The target is an HNHc domain-containing protein from an uncultured Caudovirales phage, possibly a single domain of it.

Target sequence: MTDKSDMIIKLRLEGKTYIEIQELTGASKGTISHHVGKGQKDKTRERRIRYRKDIKEHIRDVKECNPCVDCGKFFNYYVMQFDHLPQFEKKFNLARFHSHTLDLDIVNEEISKCDLVCANCHAERTHIRRIELEGNSDEIPDDELK

Starting minibinder: GLEAMAKALKLSPKELQELTRNLQKGYIKSFGKGGDPKEKEQFRKLNEMIFENGGKAEALAYFKKLSEKTKKRIKEIAKKLFKEVLSQ

The two are predicted to dock like this:
Amino acid sequence: MTDKSDMIIKLRLEGKTYIEIQELTGASKGTISHHVGKGQKDKTRERRIRYRKDIKEHIRDVKECNPCVDCGKFFNYYVMQFDHLPQFEKKFNLARFHSHTLDLDIVNEEISKCDLVCANCHAERTHIRRIELEGNSDEIPDDELK
Amino acid sequence: GLEAMAKALKLSPKELQELTRNLQKGYIKSFGKGGDPKEKEQFRKLNEMIFENGGKAEALAYFKKLSEKTKKRIKEIAKKLFKEVLSQ
């Protein structure tokens, strides 16, 4: 299994055409068809499952091996959240990475746009940003009382 | 919390917050394409010891038991944290 074969398969699973894959990888149509053509459906499905699993495990590891940027504490992955920083363009939701990419490098690029924070600190950040955008209003937003 | 840690390290809360961001970035550089699960666990455990109040001595003892390869990797990932905590 080579880096080029993984790149071709990932691009195809992301919905790229043979022409687009050719442009991105330099591979011939024959090489592309060898990896993702007719008769390769079972292998392609198995690789999609594996790529998705690998990314899920990586995201869990990132969340559990690093502290919350705001409180410094460590939490299980289901408490930790990626807070996209406003100076970076958000390309996709990391919780739904599967809808955008199966490439770990693309996932890591998106992670680099985020601070890792626990759910409590993330809620505080969200509130503070809202106040900064709307000015210092004395009114309590309706959606913060739910 | 982070304020107590910042005081212990003689850093402002903002400086400590940036240090934690650098830990995340360093983690991705070292483990973002996969990595040895044992080294990931050692990195996590060391950082947990550091970020608990008063865990500096425990963290140093743990760090000294790591392989030379892992020590070098951790120094590269967290150069500033190592300088402020582990080398003192």
């Amino acid at each position: 299994m080579t880096d080029k074969s993984d790149m071709i398969i990932k691009l195809r699973l992301e919905g790229k055409t043979y022409i687009e894959i050719q442009e991105l990888t330099g591979a011939s149509k024959g090489t592309i068809s060898h990896h993702v053509g007719k008769g390769q459906k079972d292998k392609t499905r198995e690789r999609r499952i594996r790529y998705r699993k690998d990314i899920k495990e990586h995201i869990r590891d990132v969340k559990e091996c690093n502290p919350c940027v705001d409180c410094g504490k460590f939490f299980n992955y289901y408490v930790m959240q990626f807070d996209h920083l406003p100076q970076f363009e958000k390309k996709f939701n990391l919780a739904r990475f599967h809808s955008h990419t199966l490439d770990l490098d693309i996932v890591n690029e998106e992670i680099s746009k985020c601070d890792l924070v626990c759910a409590n600190c993330h809620a505080e950040r969200t509130h503070i940003r809202r106040i900064e955008l709307e000015g210092n209003s004395d009114e309590i937003p309706d959606d913060e009382l739910k | 919390g982070l304020e107590a840690m910042a005081k212990a390290l003689k850093l402002s809360p903002k400086e400590l917050q940036e240090l934690t961001r650098n830990l995340q970035k360093g983690y991705i550089k070292s483990f973002g394409k996969g990595g040895d699960p044992k080294e990931k666990e050692q990195f996590r455990k060391l950082n947990e010891m550091i970020f608990e109040n008063g865990g500096k001595a425990e963290a140093l003892a743990y760090f000294k038991k790591l392989s030379e390869k892992t020590k070098k990797r951790i120094k590269e990932i967290a150069k500033k944290l190592f300088k402020e905590v582990l080398s003192q």

All structures and binding changes described here are computational predictions, not experimental observations.

The first variant, G32K/F51W, alters a binder loop glycine whose backbone hydrogen-bonds to target N108 and a helix 3 phenylalanine lying against target P67, G72 and F74. Its affinity is estimated to be close to that of the starting design, which remains the current lead. W51 keeps the same partners, so this patch appears to accept a larger ring. K32 only grazes target H58, L104, D105 and N108, and binder Q24 loses its hydrogen bond to the target L116 backbone.

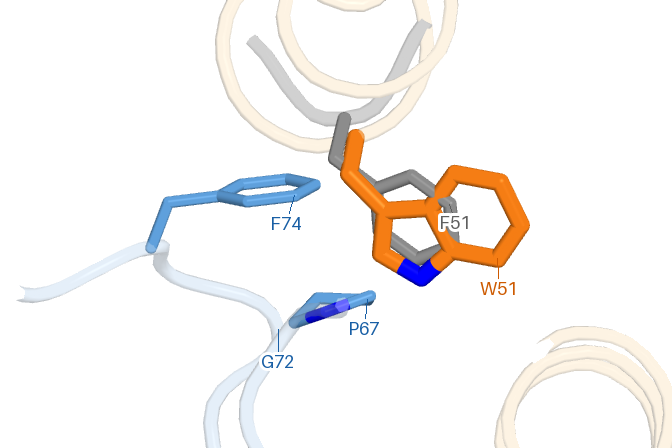
F51W beside target P67, G72 and F74, with the old side chain in gray, the new one in orange and target residues in blue. The close-ups each come from a single predicted structure, whose polar contacts are dashed; a bond that most other predictions lack is treated as absent in the text.

R21Q/G32T/K40M changes the same glycine and two basic residues. Binder R21 rests on target V69 and forms a salt bridge with D115, close to the like-charged R125, while binder K40 pairs with target D61. Engineered into the current lead, these mutations are predicted to loosen binding greatly. The complex cannot be modelled reliably, but removing two salt bridges at once is a plausible cause.

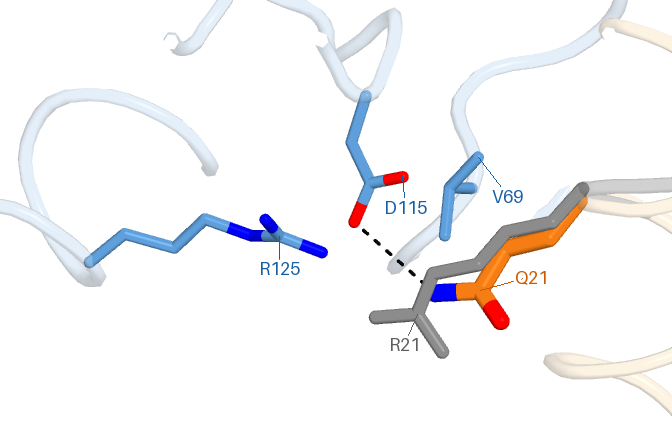
R21Q with target V69, D115 and R125.

T20P/K40E/E48Q replaces a helix 2 threonine touching target P67 and V69, the lysine paired with target D61, and a glutamate lying against target F74. Following these mutations, the binder is expected to bind far less tightly. No dependable binding mode emerges. Proline probably disrupts the helix, and E40 would face an acidic partner with a like charge.

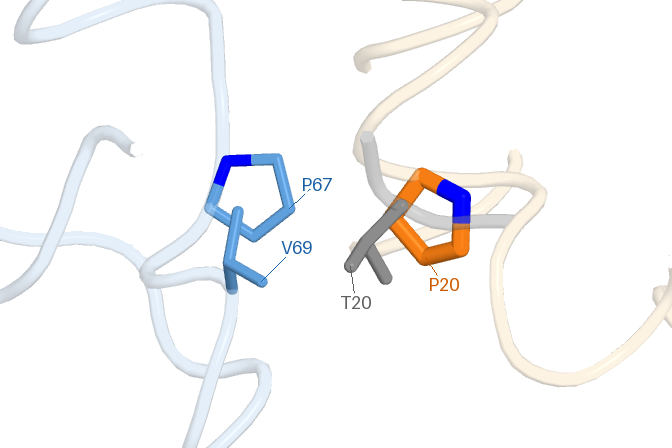
T20P with target P67 and V69.

R21I/F43W/E48K exchanges the arginine paired with target D115, a phenylalanine that just brushes target C65 and N66, and the glutamate on target F74. The predicted call is weaker binding. I21 retains target V69 but cannot form the salt bridge, W43 gains a hydrogen bond to target N66, and K48 still touches F74. The lost charge pair may outweigh the new bond.

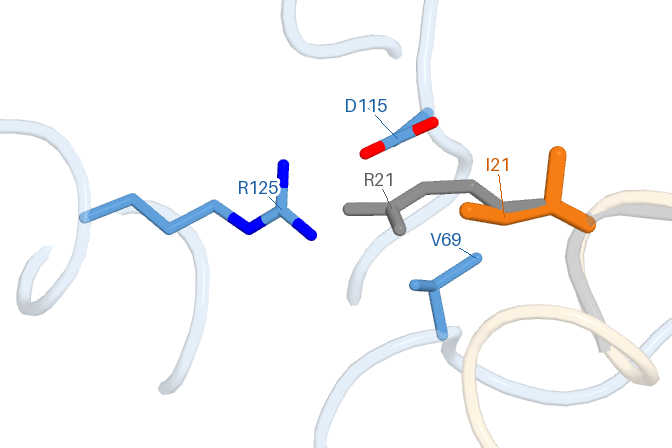
R21I with target V69, D115 and R125.

Q24E/F43N alters the glutamine that hydrogen-bonds to the backbone of target C114 and L116, along with the peripheral F43. With these mutations, the binder is computed to bind much more weakly, and its placement is uncertain. Glutamate cannot donate hydrogen bonds to backbone carbonyls and would sit near target D115. Losing the F43 ring could also loosen the binder's own packing.

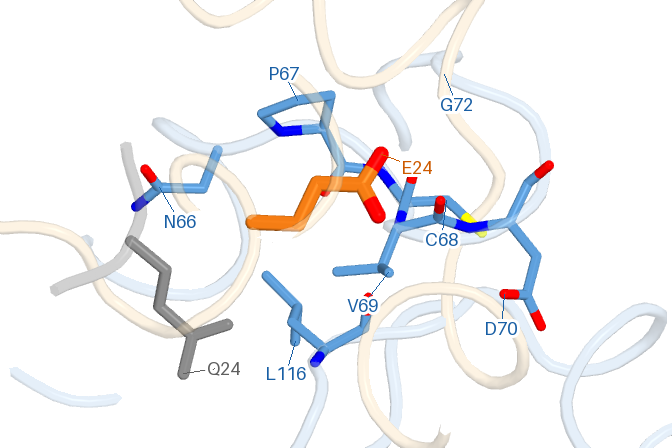
Q24E, laid onto the earlier design's pose, with target N66, P67, C68, V69, D70, G72 and L116.

T20I/Q24R changes two helix 2 residues, one touching target P67 and V69 and the other bonded to the backbone of target C114 and L116. The variant's affinity is estimated to be higher, and it becomes the current lead. I20 offers the same nonpolar partners a fully hydrophobic side chain. R24 lies along target V62, N66 and L116 and hydrogen-bonds to the backbone of I111 and C114, suggesting that its reach and multiple donors suit this site.

Elsewhere, binder M5 meets target G72 and binder Q17 bonds to the target V69 backbone, while binder R21 and Y27 lose packing against target D115 and N66, respectively. Either mutation, or both, may account for the gain.

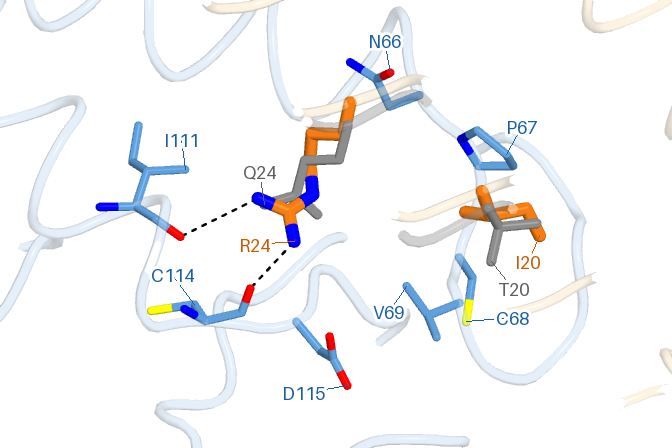
Q24R and T20I with target N66, P67, C68, V69, I111, C114 and D115.

G32S/N47L/N53K involves the glycine bonded to target N108, an asparagine against target F74, and another with no persistent target contact. Introduced into the current lead, these mutations are predicted to tighten binding, and all three are carried forward. S32 hydrogen-bonds to target N108, L47 gives the F74 ring a nonpolar neighbour, and K53 still makes no lasting contact. Binder R24 gains target D115 and binder Y27 gains target D61 and N66, although binder I28 leaves target I111. The serine and leucine are the likelier contributors, but neither is tested alone.

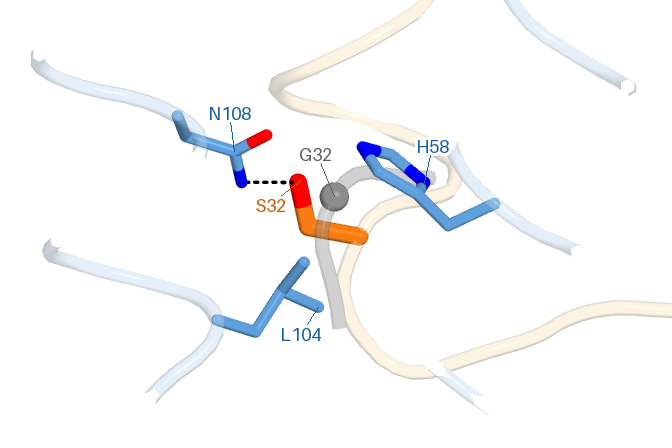
G32S with target H58, L104 and N108.

L23F/I28V changes a leucine that grazes target N66 and an isoleucine resting on target V62 and N108. Following these mutations, the binder is expected to bind much less tightly. Both new residues keep their predecessors' contacts, while binder R24 and K40 lose packing against target D115 and D61, respectively. These small differences do not readily explain so large a drop.

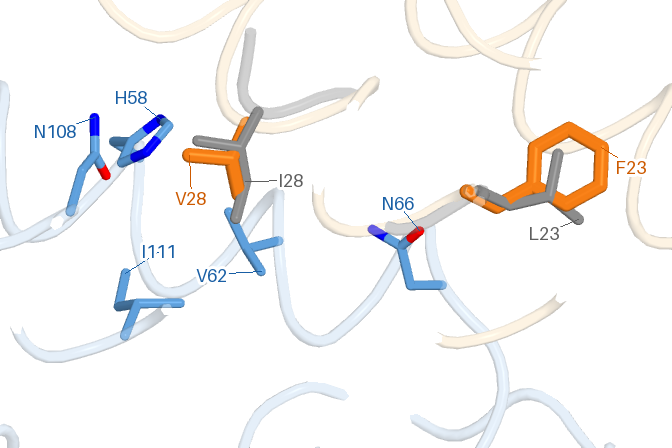
I28V and L23F with target H58, V62, N66, N108 and I111.

L2F/Q17M/F43E replaces the helix 1 leucine on target D70 and C71, the glutamine hydrogen-bonded to target D70 and the V69 backbone, and F43 at the interface edge. The computed call is far weaker binding, with no reliable complex. Methionine cannot reproduce the glutamine's hydrogen bonds, and glutamate puts a charge in place of an aromatic ring; either could contribute.

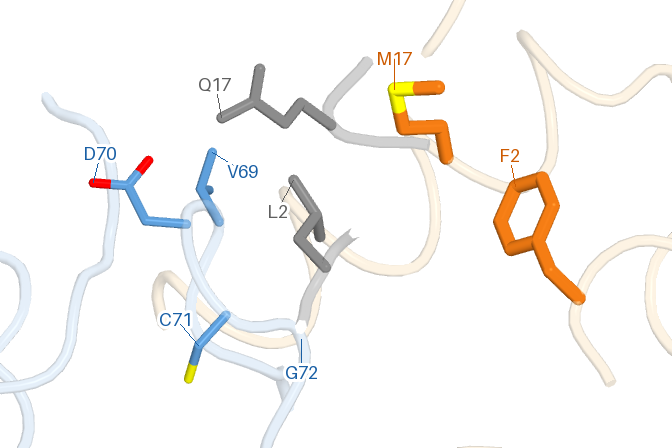
Q17M and L2F, laid onto the earlier design's pose, with target V69, D70, C71 and G72.

R21T/Y27V/L47W alters the arginine paired with target D115, a tyrosine spanning target D61, V62, C65 and N66, and the leucine on target F74. With these mutations, the binder is predicted to bind much more weakly. No trustworthy arrangement is found. Threonine forfeits the salt bridge, valine is probably too small to cover the tyrosine's surface, and tryptophan may crowd F74.

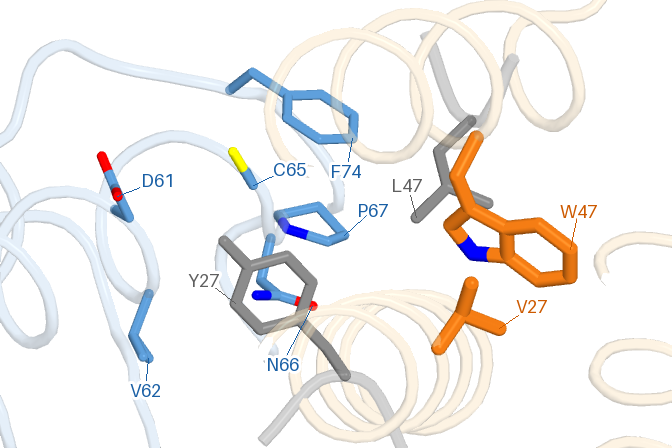
Y27V and L47W, laid onto the earlier design's pose, with target D61, V62, C65, N66, P67 and F74.

F31L/E52Y changes a phenylalanine lightly touching target H58 and a glutamate that lies on target K73 and F74 and hydrogen-bonds to the F74 backbone. The variant's affinity is estimated to be lower than that of the current lead. Y52 preserves the glutamate's contacts, whereas L31 has no lasting target partner. Binder S32 loses its bond to target N108, and binder Y27 and K40 lose packing on target N66 and D61, respectively. The F31 ring may help position the adjoining loop, although removing the negative charge near target K73 could also matter.

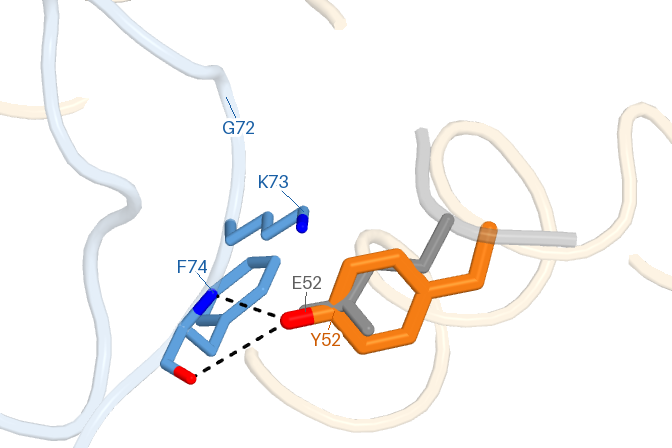
E52Y with target G72, K73 and F74.

Q17R/I20F replaces the glutamine bonded to target V69 and D70 and the isoleucine on target P67 and V69. Engineered into the current lead, the pair is predicted to preserve binding, and it is not carried forward. R17 trades the glutamine's hydrogen bonds for a salt bridge with target D70, and F20 extends to target G72. Binder R24, Y27 and F51 lose packing on target D115, N66 and P67, respectively, so gains and losses may cancel.

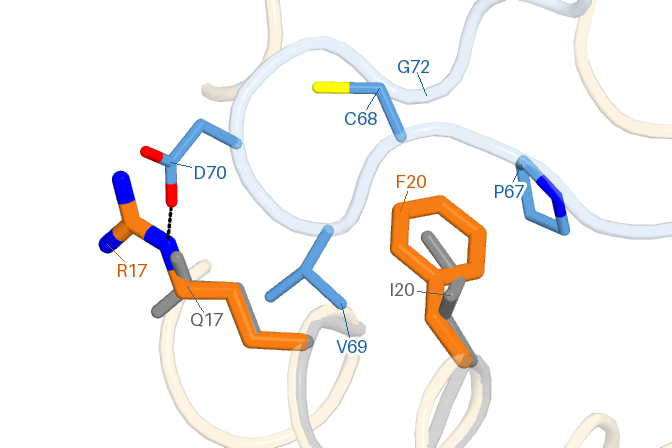
I20F and Q17R with target P67, C68, V69, D70 and G72.

R24Q/E48M restores the original glutamine in place of an arginine that contacts target V62, N66, D115, L116 and the C114 backbone, and changes the glutamate on target F74. Following these mutations, the binder is expected to bind less tightly. M48 still touches F74, but Q24 only skims target N66, I111, C114 and L116. Binder I28 shifts from target V62 to I111, the bond from binder S32 to target N108 disappears, and binder R44 leaves target E64. This supports an anchoring role for R24, though E48M may share responsibility.

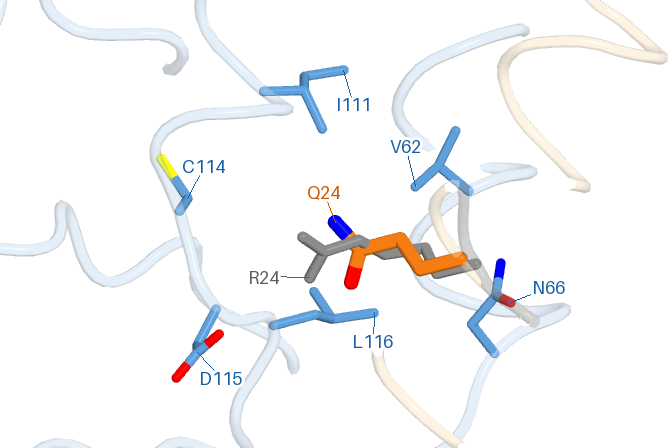
R24Q with target V62, N66, I111, C114, D115 and L116.

G1R/Y27E/S32A changes the N-terminal glycine, which has no stable target contact, the tyrosine across target D61, V62, C65 and N66, and the serine bonded to target N108. The predicted call is much weaker binding, and the binder's position is unresolved. E27 would remove broad aromatic packing and bring a negative charge near target D61, while A32 lacks the serine hydroxyl.

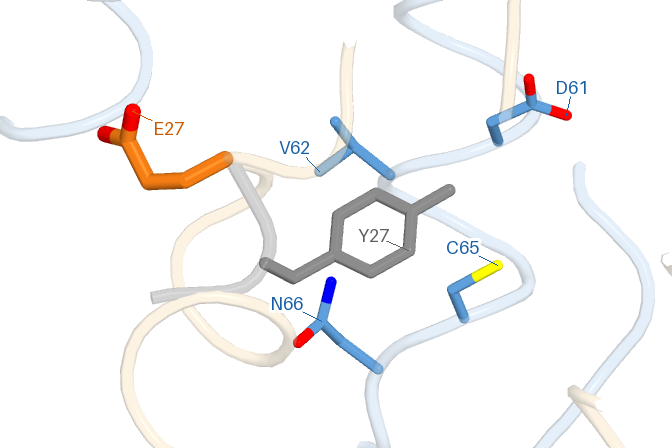
Y27E with target D61, V62, C65 and N66.

R44V/L47V/E48I alters three helix 3 residues that all touch target F74; R44 also lies on target E64 and C65 and hydrogen-bonds to the E64 backbone. With these mutations, the binder is computed to bind far more weakly. The modelled complex is unreliable. Three β-branched residues close together may destabilize the helix, and valine has neither the reach nor the donors of arginine.

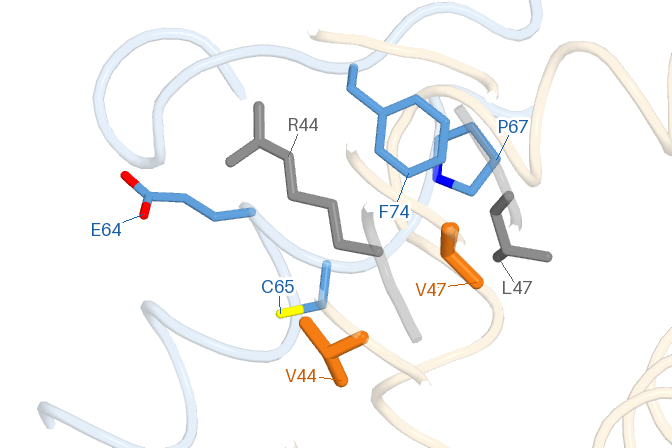
R44V and L47V, laid onto the earlier design's pose, with target E64, C65, P67 and F74.

R21A/I28M/E52N replaces the arginine on target V69 and D115, the isoleucine on target V62 and N108, and the glutamate on target K73 and F74. The variant's affinity is estimated to be far below that of the current lead. M28 additionally reaches target I111, but A21 no longer holds the target and N52 hardly reaches F74. Binder Q17 loses its bond to the target V69 backbone, and binder R24 loses target V62 and D115. Shortening residues 21 and 52 probably costs more than methionine adds.

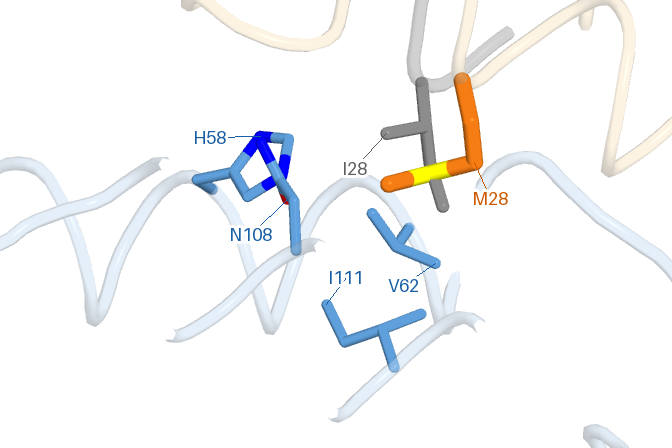
I28M with target H58, V62, N108 and I111.

L2V/R44N changes the leucine on target D70 and C71 and the arginine spanning target E64, C65 and F74. Built into the current lead, these mutations are predicted to loosen binding markedly. V2 keeps both partners, whereas N44 retains only C65. Binder K33 gains a salt bridge with target D105, but binder Q17 loses its backbone bond to target V69, and binder R24 and K40 lose packing on target D115 and D61, respectively. The shorter side chain at position 44 is the likelier cause.

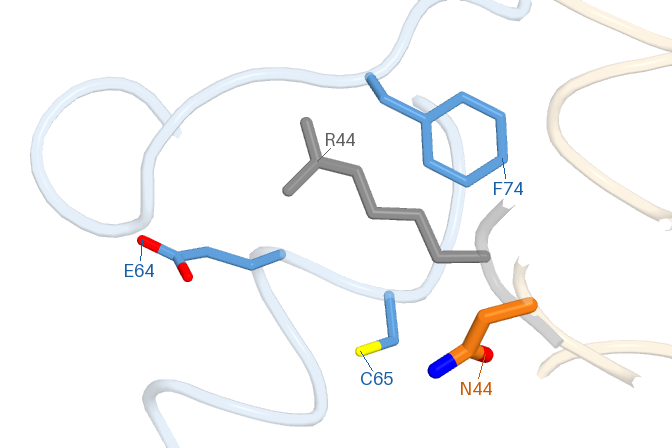
R44N with target E64, C65 and F74.

The best design overall carries T20I/Q24R/G32S/N47L/N53K. It is predicted to bind far more strongly than the starting design, and its interface is modelled with confidence.

Final sequence: GLEAMAKALKLSPKELQELIRNLRKGYIKSFSKGGDPKEKEQFRKLLEMIFEKGGKAEALAYFKKLSEKTKKRIKEIAKKLFKEVLSQ

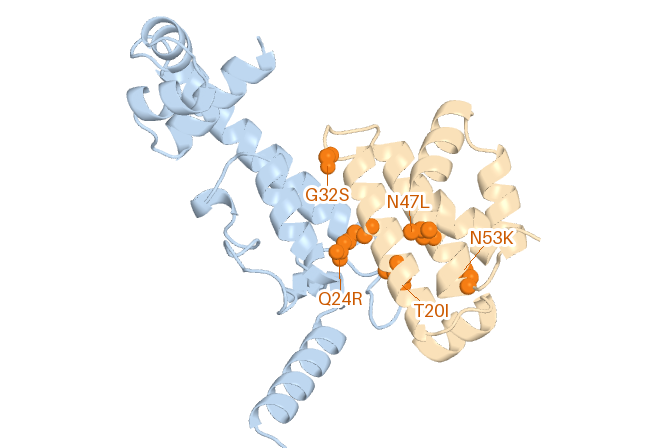
The final complex, with the target in pale blue, the binder in pale orange and side chains that differ from the start as orange spheres.

The predictions favor an interface carried by binder helices 2 and 3, though every position is judged from combined mutations. Target P67, V69 and F74 suit hydrophobic partners: isoleucine at binder position 20, leucine at 47 and an aromatic ring at 51. Binder Y27 and I28 cover the surface around target V62, while binder L2 and M5 meet target D70, C71 and G72.

Long, basic side chains are favored around these patches, with binder R21 pairing with target D115, K40 with target D61, and R24 and R44 reaching the backbone of target C114 and E64. Polar contacts complete the site, through glutamine or arginine at binder position 17 for target D70, serine at 32 for target N108, and glutamate at 52 beside target K73 and F74.

The predictions argue against shortening the arginines, placing acidic residues at binder positions 24, 27 or 40, and introducing proline or clustered β-branched residues into the contact helices. Every variant replacing binder F43 or E48 also has weaker predicted binding, so both are best retained, although neither is shown to be the cause.